The target is the ethyl tert-butyl ether degradation protein from Betaproteobacteria.

Target sequence: MEDRVVIKVSVYYPYTPDNRFDFTYYCNEHMPMVKDRLGDACQGIAVDRGISAEAPGSEPLYAAVCHLFFNSVEDFGAAFAPHEKEIMEDIPNYTDIKPVIQISEVLINARRSEHGPFHLHLPDTTA

Starting nanobody, numbered sequentially along the chain: EVQLVESGGGVVQPGGSLRLSCVASRITDKLTFTAWYRQTPGNQRDWLATIMFMGLALYADSVKGRFTVSRDNAKNTVYLQMNSLRPEDTALYYCRDLKKDYWGQGTLVTVSS

The two are predicted to dock like this:
């Protein structure tokens, strides 16, 4: 088993001024359902509310972003496929935005611990 | 009971090309999440490629740039286009429906001089 490969499935909800995004439903109903259905294959979840784009005072590029972490693309596919209909049909309950999906290899995933120094371990990109 | 059928395997020289097909036995089984694997005797099946519900395709490093997965929704068929074939690509090739977790019977690809 290759421990070093982690992939991230990113779901971007592009911002427009008139779009609806219900964060209460998303965080309290949709995402718990998604986590439960994906089970042990899902290694982590991050959900972001957009604050701004680069220019001061500007609207964000995305109203919301969700990141789902897996040990492989294969694991994501196997876990997601049985629940595709249920997950996709729930989208209108929190948004009218059409999401854009990107799958990425995670090359660095480092967070500062509460009590220790922050270390950055560089990936092996030669393979 | 076979739910998926692979076809298109055969014997080809190194550097050659083949296109494999995967179809569902039942007309109602849409191939929305489909993956290709291959297997040599005595080894586990190796993942090669996956095509997602929106058409996004992902590849194992060993085949990236040489293999292309695609789907024809009108024919409910998934293809694996294999170019620049090498002797190491000799294997039994399977498609897998990731939604229902169905496998086909496999189609044999032999790459030899």

All structures and outcomes described here are computed predictions, not measurements.

## Candidate 1: K99V

Of the starting design and its K99V variant, the better predicted binder is the starting design. K99, in the binder's CDR3, only grazes target A81 and P82, yet with valine the nanobody cannot be placed reliably. Lysine's reach or charge may matter more than those light contacts suggest.

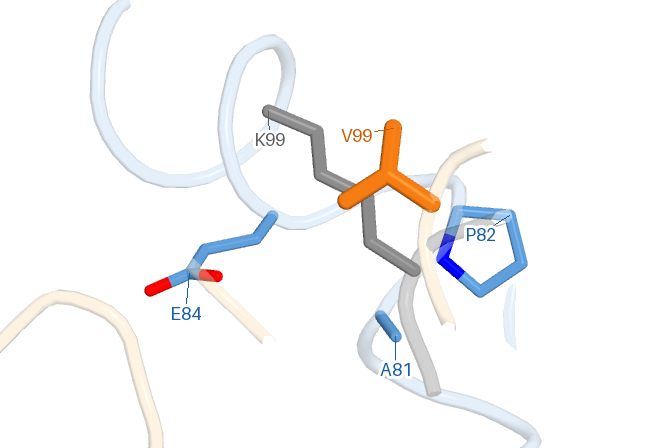
K99V near target A81, P82 and E84, with the old side chain gray, the new one orange and target residues blue. In every panel, a dashed line is a polar contact in that particular model; a bond that most other predictions lack is treated as absent in the text.

## Candidate 2: M54I

For the M54I variant, modelled binding is weaker than that of the starting design. The CDR2 methionine brushes target I101, whereas isoleucine leaves the complex uncertain. A side chain that branches near the backbone may fit less easily than a flexible one.

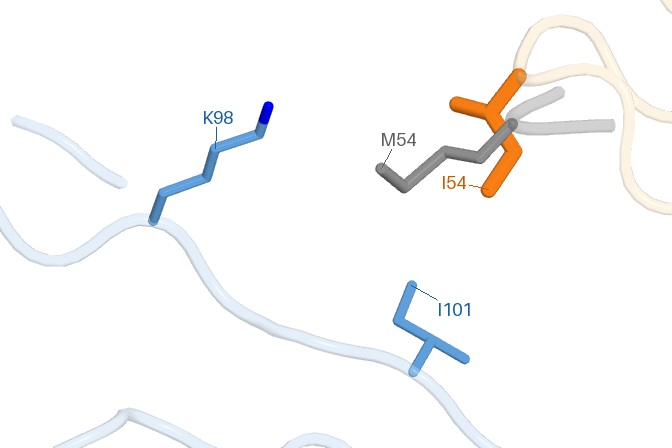
M54I beside target K98 and I101.

## Candidate 3: L58M

Compared with the starting design, L58M ranks about equally for predicted binding. In CDR2, L58 rests against target V73, and methionine keeps that hydrophobic contact while also reaching target I103. The added reach brings no evident gain, so leucine stays.

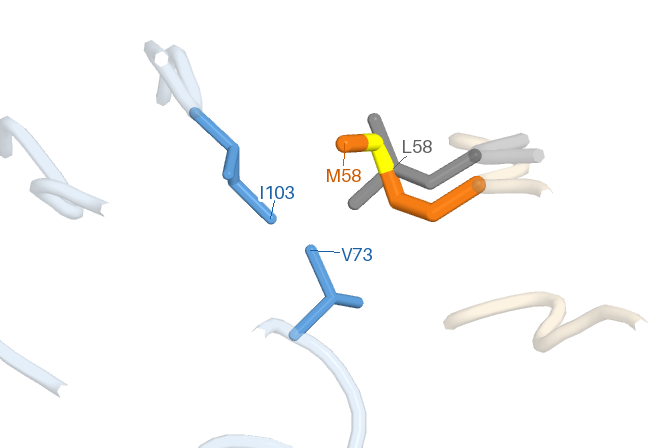
L58M with target V73 and I103.

## Candidate 4: F33Q

F33Q appears beneficial to predicted binding. The CDR1 phenylalanine lies against F80, A81 and E84 in a helical region of the target. Glutamine stays against A81 and forms a hydrogen bond to its backbone, which may repay the lost aromatic contact, although shedding bulk could also help. This variant becomes the best design so far.

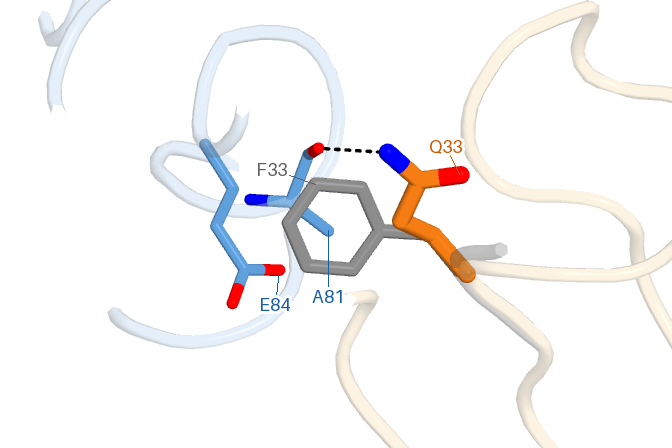
F33Q near target A81 and E84.

## Candidate 5: L98K

Expected affinity after L98K stands far below that of the best design so far. L98, in CDR3, sits against target A81, and with lysine no dependable binding arrangement emerges. Bringing a charge up to alanine's nonpolar methyl group is probably costly.

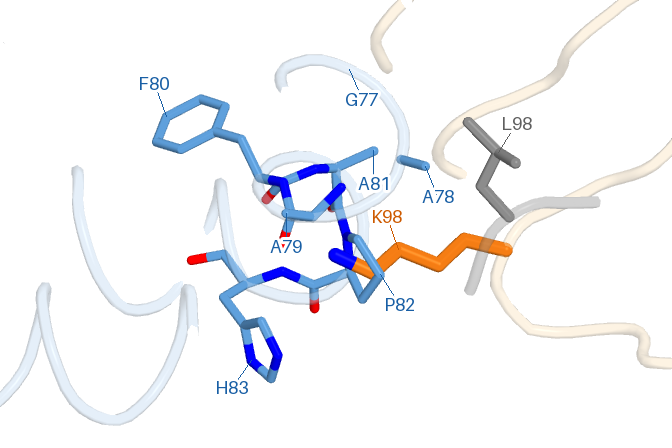
L98K alongside target residues G77 to H83.

## Candidate 6: L58T

With L58T, the nanobody is predicted to be a much poorer binder than the best design so far. In that design, L58 contacts target V73 and F76; with threonine, the docking becomes uncertain. A shorter, more polar side chain probably covers this hydrophobic patch badly.

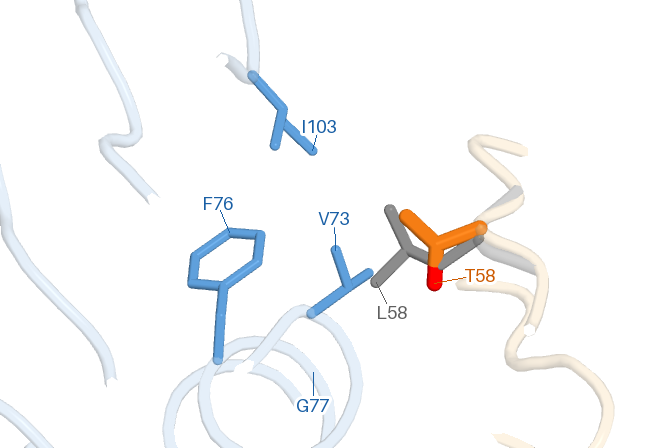
L58T with target V73, F76, G77 and I103.

## Candidate 7: L56Q

Between the L56Q variant and the best design so far, the predictions favor the latter. L56, in CDR2, lightly touches target F76 and I103, while glutamine keeps only a glancing contact with I103. Such marginal changes do not clearly explain the decline.

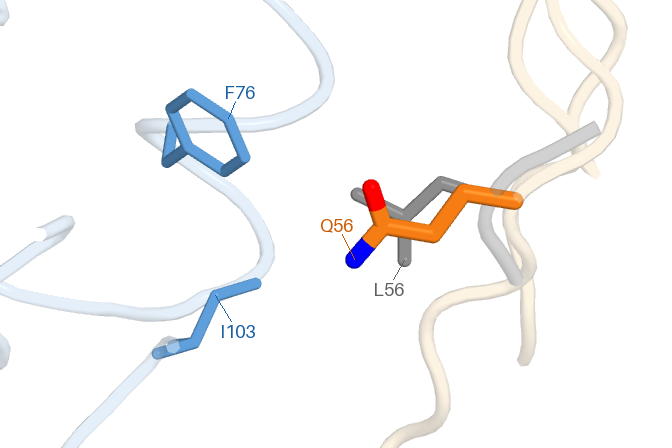
L56Q beside target F76 and I103.

## Candidate 8: L56V

The L56V variant has weaker computed binding than the best design so far. The shorter valine loses leucine's light contacts with target F76 and I103, while binder framework residue Y37 settles against target E84. Valine's branching near the backbone may suit the loop poorly, but the contacts leave the cause open.

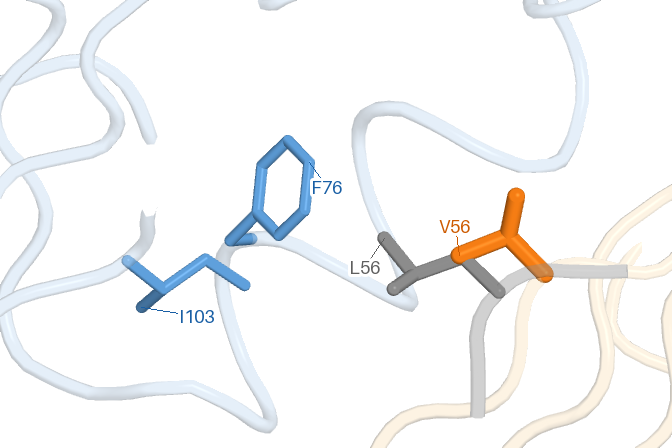
L56V near target F76 and I103.

## Candidate 9: L98Y

Set against the best design so far, L98Y ranks lower for predicted binding. Tyrosine retains leucine's contact with target A81 and extends to A78, so touching more of the target is not enough. Its hydroxyl or its bulk may be awkward beside these alanines.

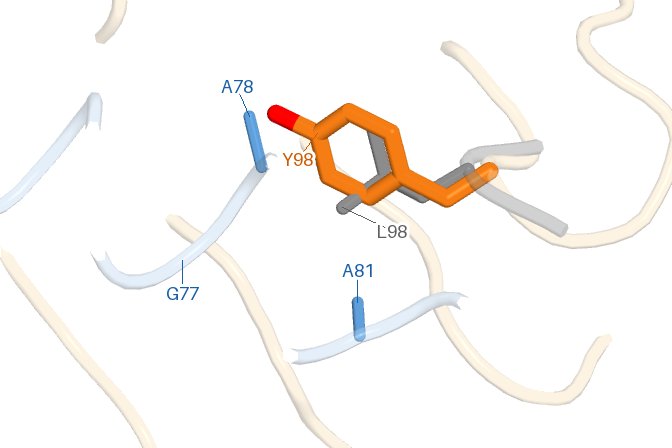
L98Y with target G77, A78 and A81.

## Candidate 10: L58I

L58I appears detrimental to modelled binding. Leucine's contact with target V73 and F76 gives way to a poorly defined complex. Because isoleucine matches leucine in size and is also hydrophobic, shape is the likely difference.

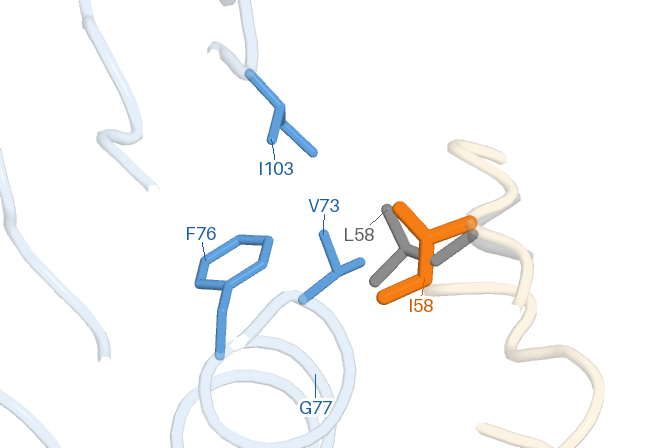
L58I beside target V73, F76, G77 and I103.

## Candidate 11: L56S

Predicted affinity after L56S stands roughly level with that of the best design so far. Like valine, serine gives up the light contacts with target F76 and I103, and binder Y37 again leans on target E84. Those light contacts therefore seem dispensable in this design, and their loss alone cannot explain the valine result. Leucine is retained.

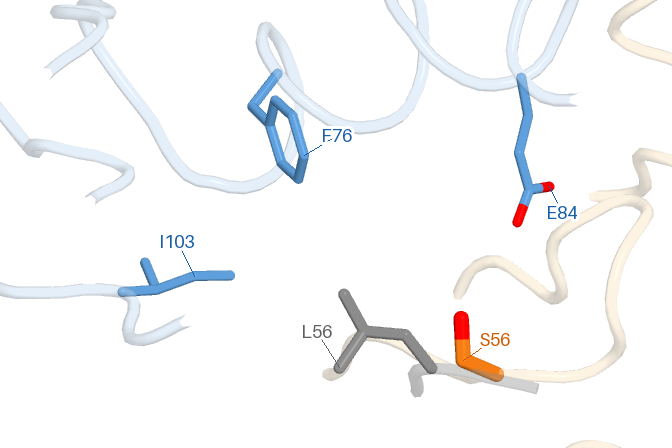
L56S near target F76, E84 and I103.

## Candidate 12: L58S

L58S is expected to give a far poorer binder than the best design so far. Where leucine covers target V73 and F76, serine leaves the nanobody without a convincing placement. As with threonine, a small polar group seems unable to replace the hydrophobic contact.

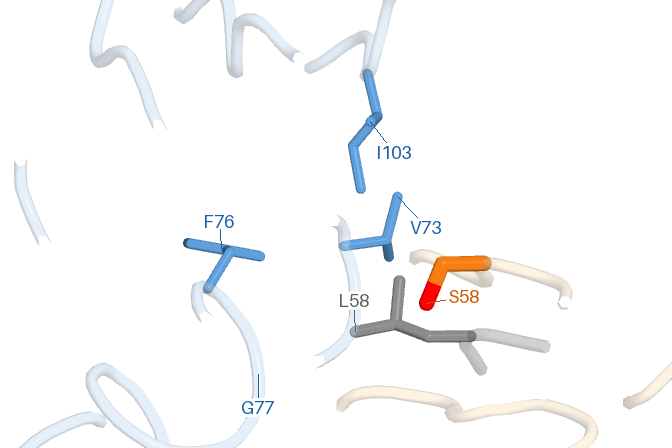
L58S with target V73, F76, G77 and I103.

## Candidate 13: F53L

Of the best design so far and its F53L variant, the better predicted binder is the variant, by a wide margin. This CDR2 position keeps its backbone hydrogen bond to target E84, but no longer presses against that residue. Elsewhere, binder Q33 gains a hydrogen bond to target E84, binder L56 closes onto target F76, and binder Y37 loses its hydrogen bond to target E74. Removing a bulky ring from beside the glutamate may let the loops seat better. F53L is carried forward with F33Q.

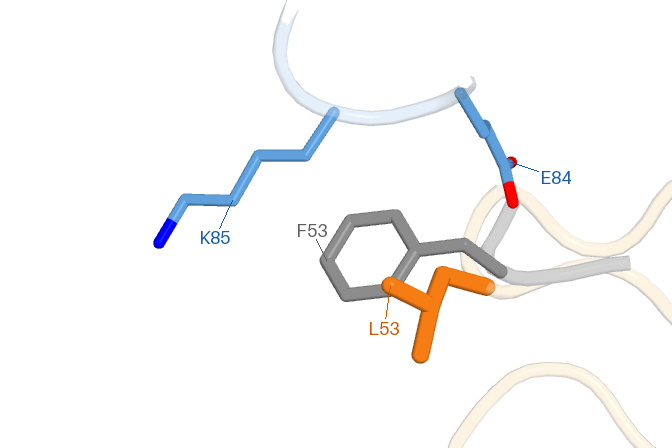
F53L beside target E84 and K85.

## Candidate 14: L98F

For the L98F variant, computed binding is on par with that of the best design so far. Phenylalanine adds target A78 to leucine's contact with A81, without clear benefit, so leucine stays. Tyrosine's poorer showing may reflect its hydroxyl, although that comparison precedes F53L.

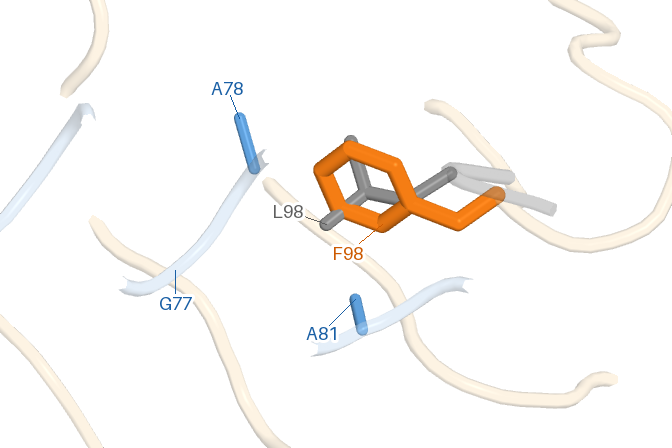
L98F near target G77, A78 and A81.

## Candidate 15: L56H

Judged against the best design so far, L56H ranks much lower for predicted binding. Binder L56 now rests on target F76, and histidine yields no reliable complex. Its rigid, polar ring may fit badly at a position that has drawn closer to the target since F53L.

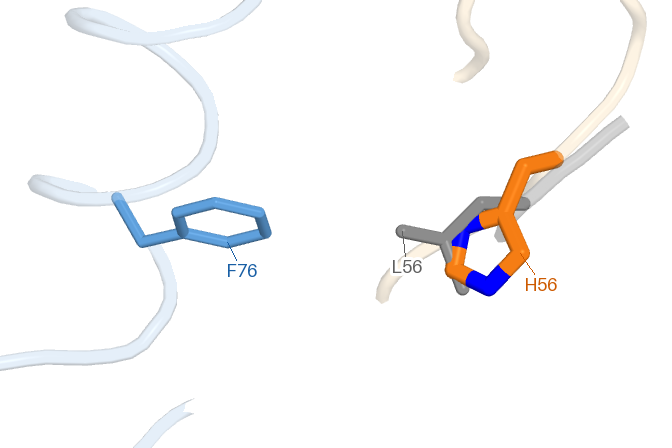
L56H with target F76.

## Candidate 16: L58V

L58V appears strongly detrimental to predicted binding. Valine keeps the contact with target F76 but loses V73, probably because it is too short to span both. New contacts from binder M52, L53 and L56 to target F76, E84 and I103, respectively, do not compensate.

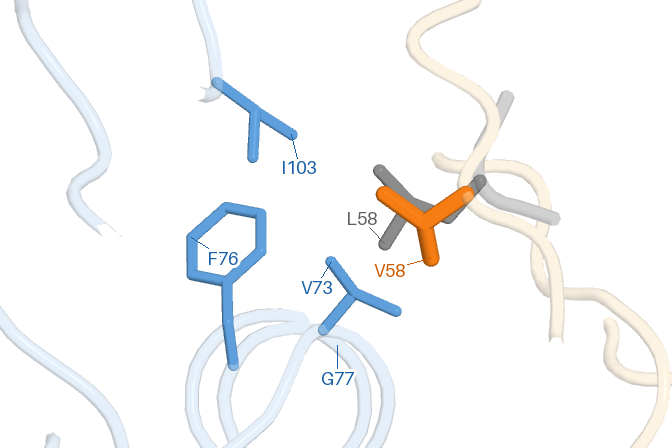
L58V beside target V73, F76, G77 and I103.

## Candidate 17: Q33G

Modelled affinity after Q33G stands above that of the best design so far. Glycine gives up glutamine's hydrogen bonds to target E84 and the A81 backbone, and merely skims A81, while binder M52 gains contact with target F76. Since both phenylalanine to glutamine and glutamine to glycine help, making room here may matter more than hydrogen bonding. Q33G is kept.

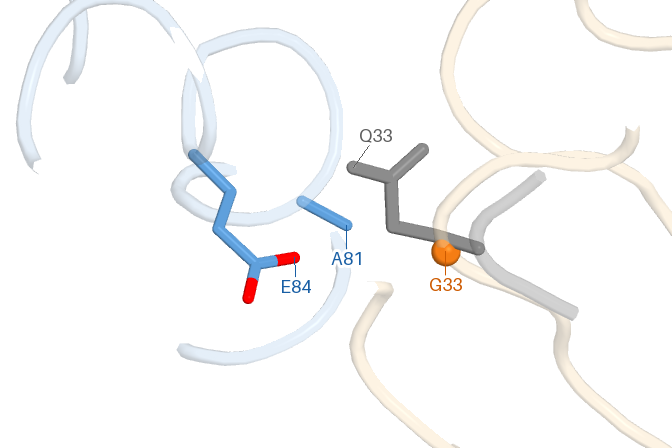
Q33G near target A81 and E84.

## The resulting design

The best design overall carries F33G/F53L and is predicted to bind far better than the starting nanobody, with a confidently modelled interface.

Final sequence: EVQLVESGGGVVQPGGSLRLSCVASRITDKLTGTAWYRQTPGNQRDWLATIMLMGLALYADSVKGRFTVSRDNAKNTVYLQMNSLRPEDTALYYCRDLKKDYWGQGTLVTVSS

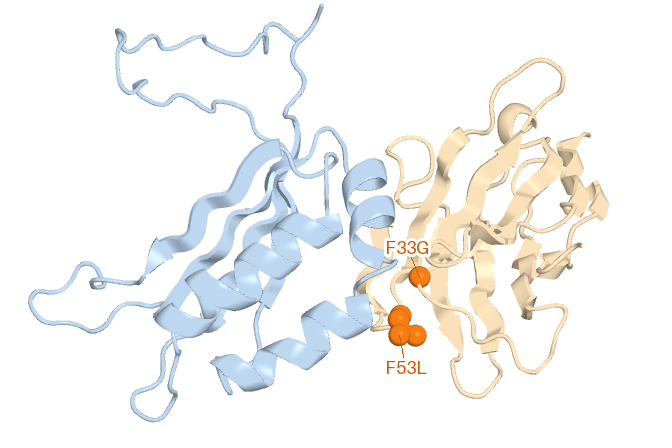
The whole final complex, with the target pale blue, the binder pale orange and side chains that differ from the start as orange spheres.

The predictions favor a largely hydrophobic binder surface laid along the target's helical region from V73 to E84. CDR2 carries much of it: M52 lies across target F76, G77, F80, A81 and E84, L56 meets F76, and L58 bridges V73 and F76. The backbones of binder L53 and M54 form hydrogen bonds to target E84. Around this core, binder W47 contacts target V73 and E74, while binder L98 and K99 rest on target A81 and P82, respectively.

In the binder, the favored choices are minimal bulk at 33, leucine over phenylalanine at 53, leucine at 56, leucine or methionine at 58, and leucine or phenylalanine at 98, with M54 and K99 retained. The predictions argue against short, polar or beta-branched side chains at 58, lysine or tyrosine at 98, isoleucine at 54, valine at 99, and glutamine, valine or histidine at 56. On this target, they reward a well-matched shape more consistently than added contacts.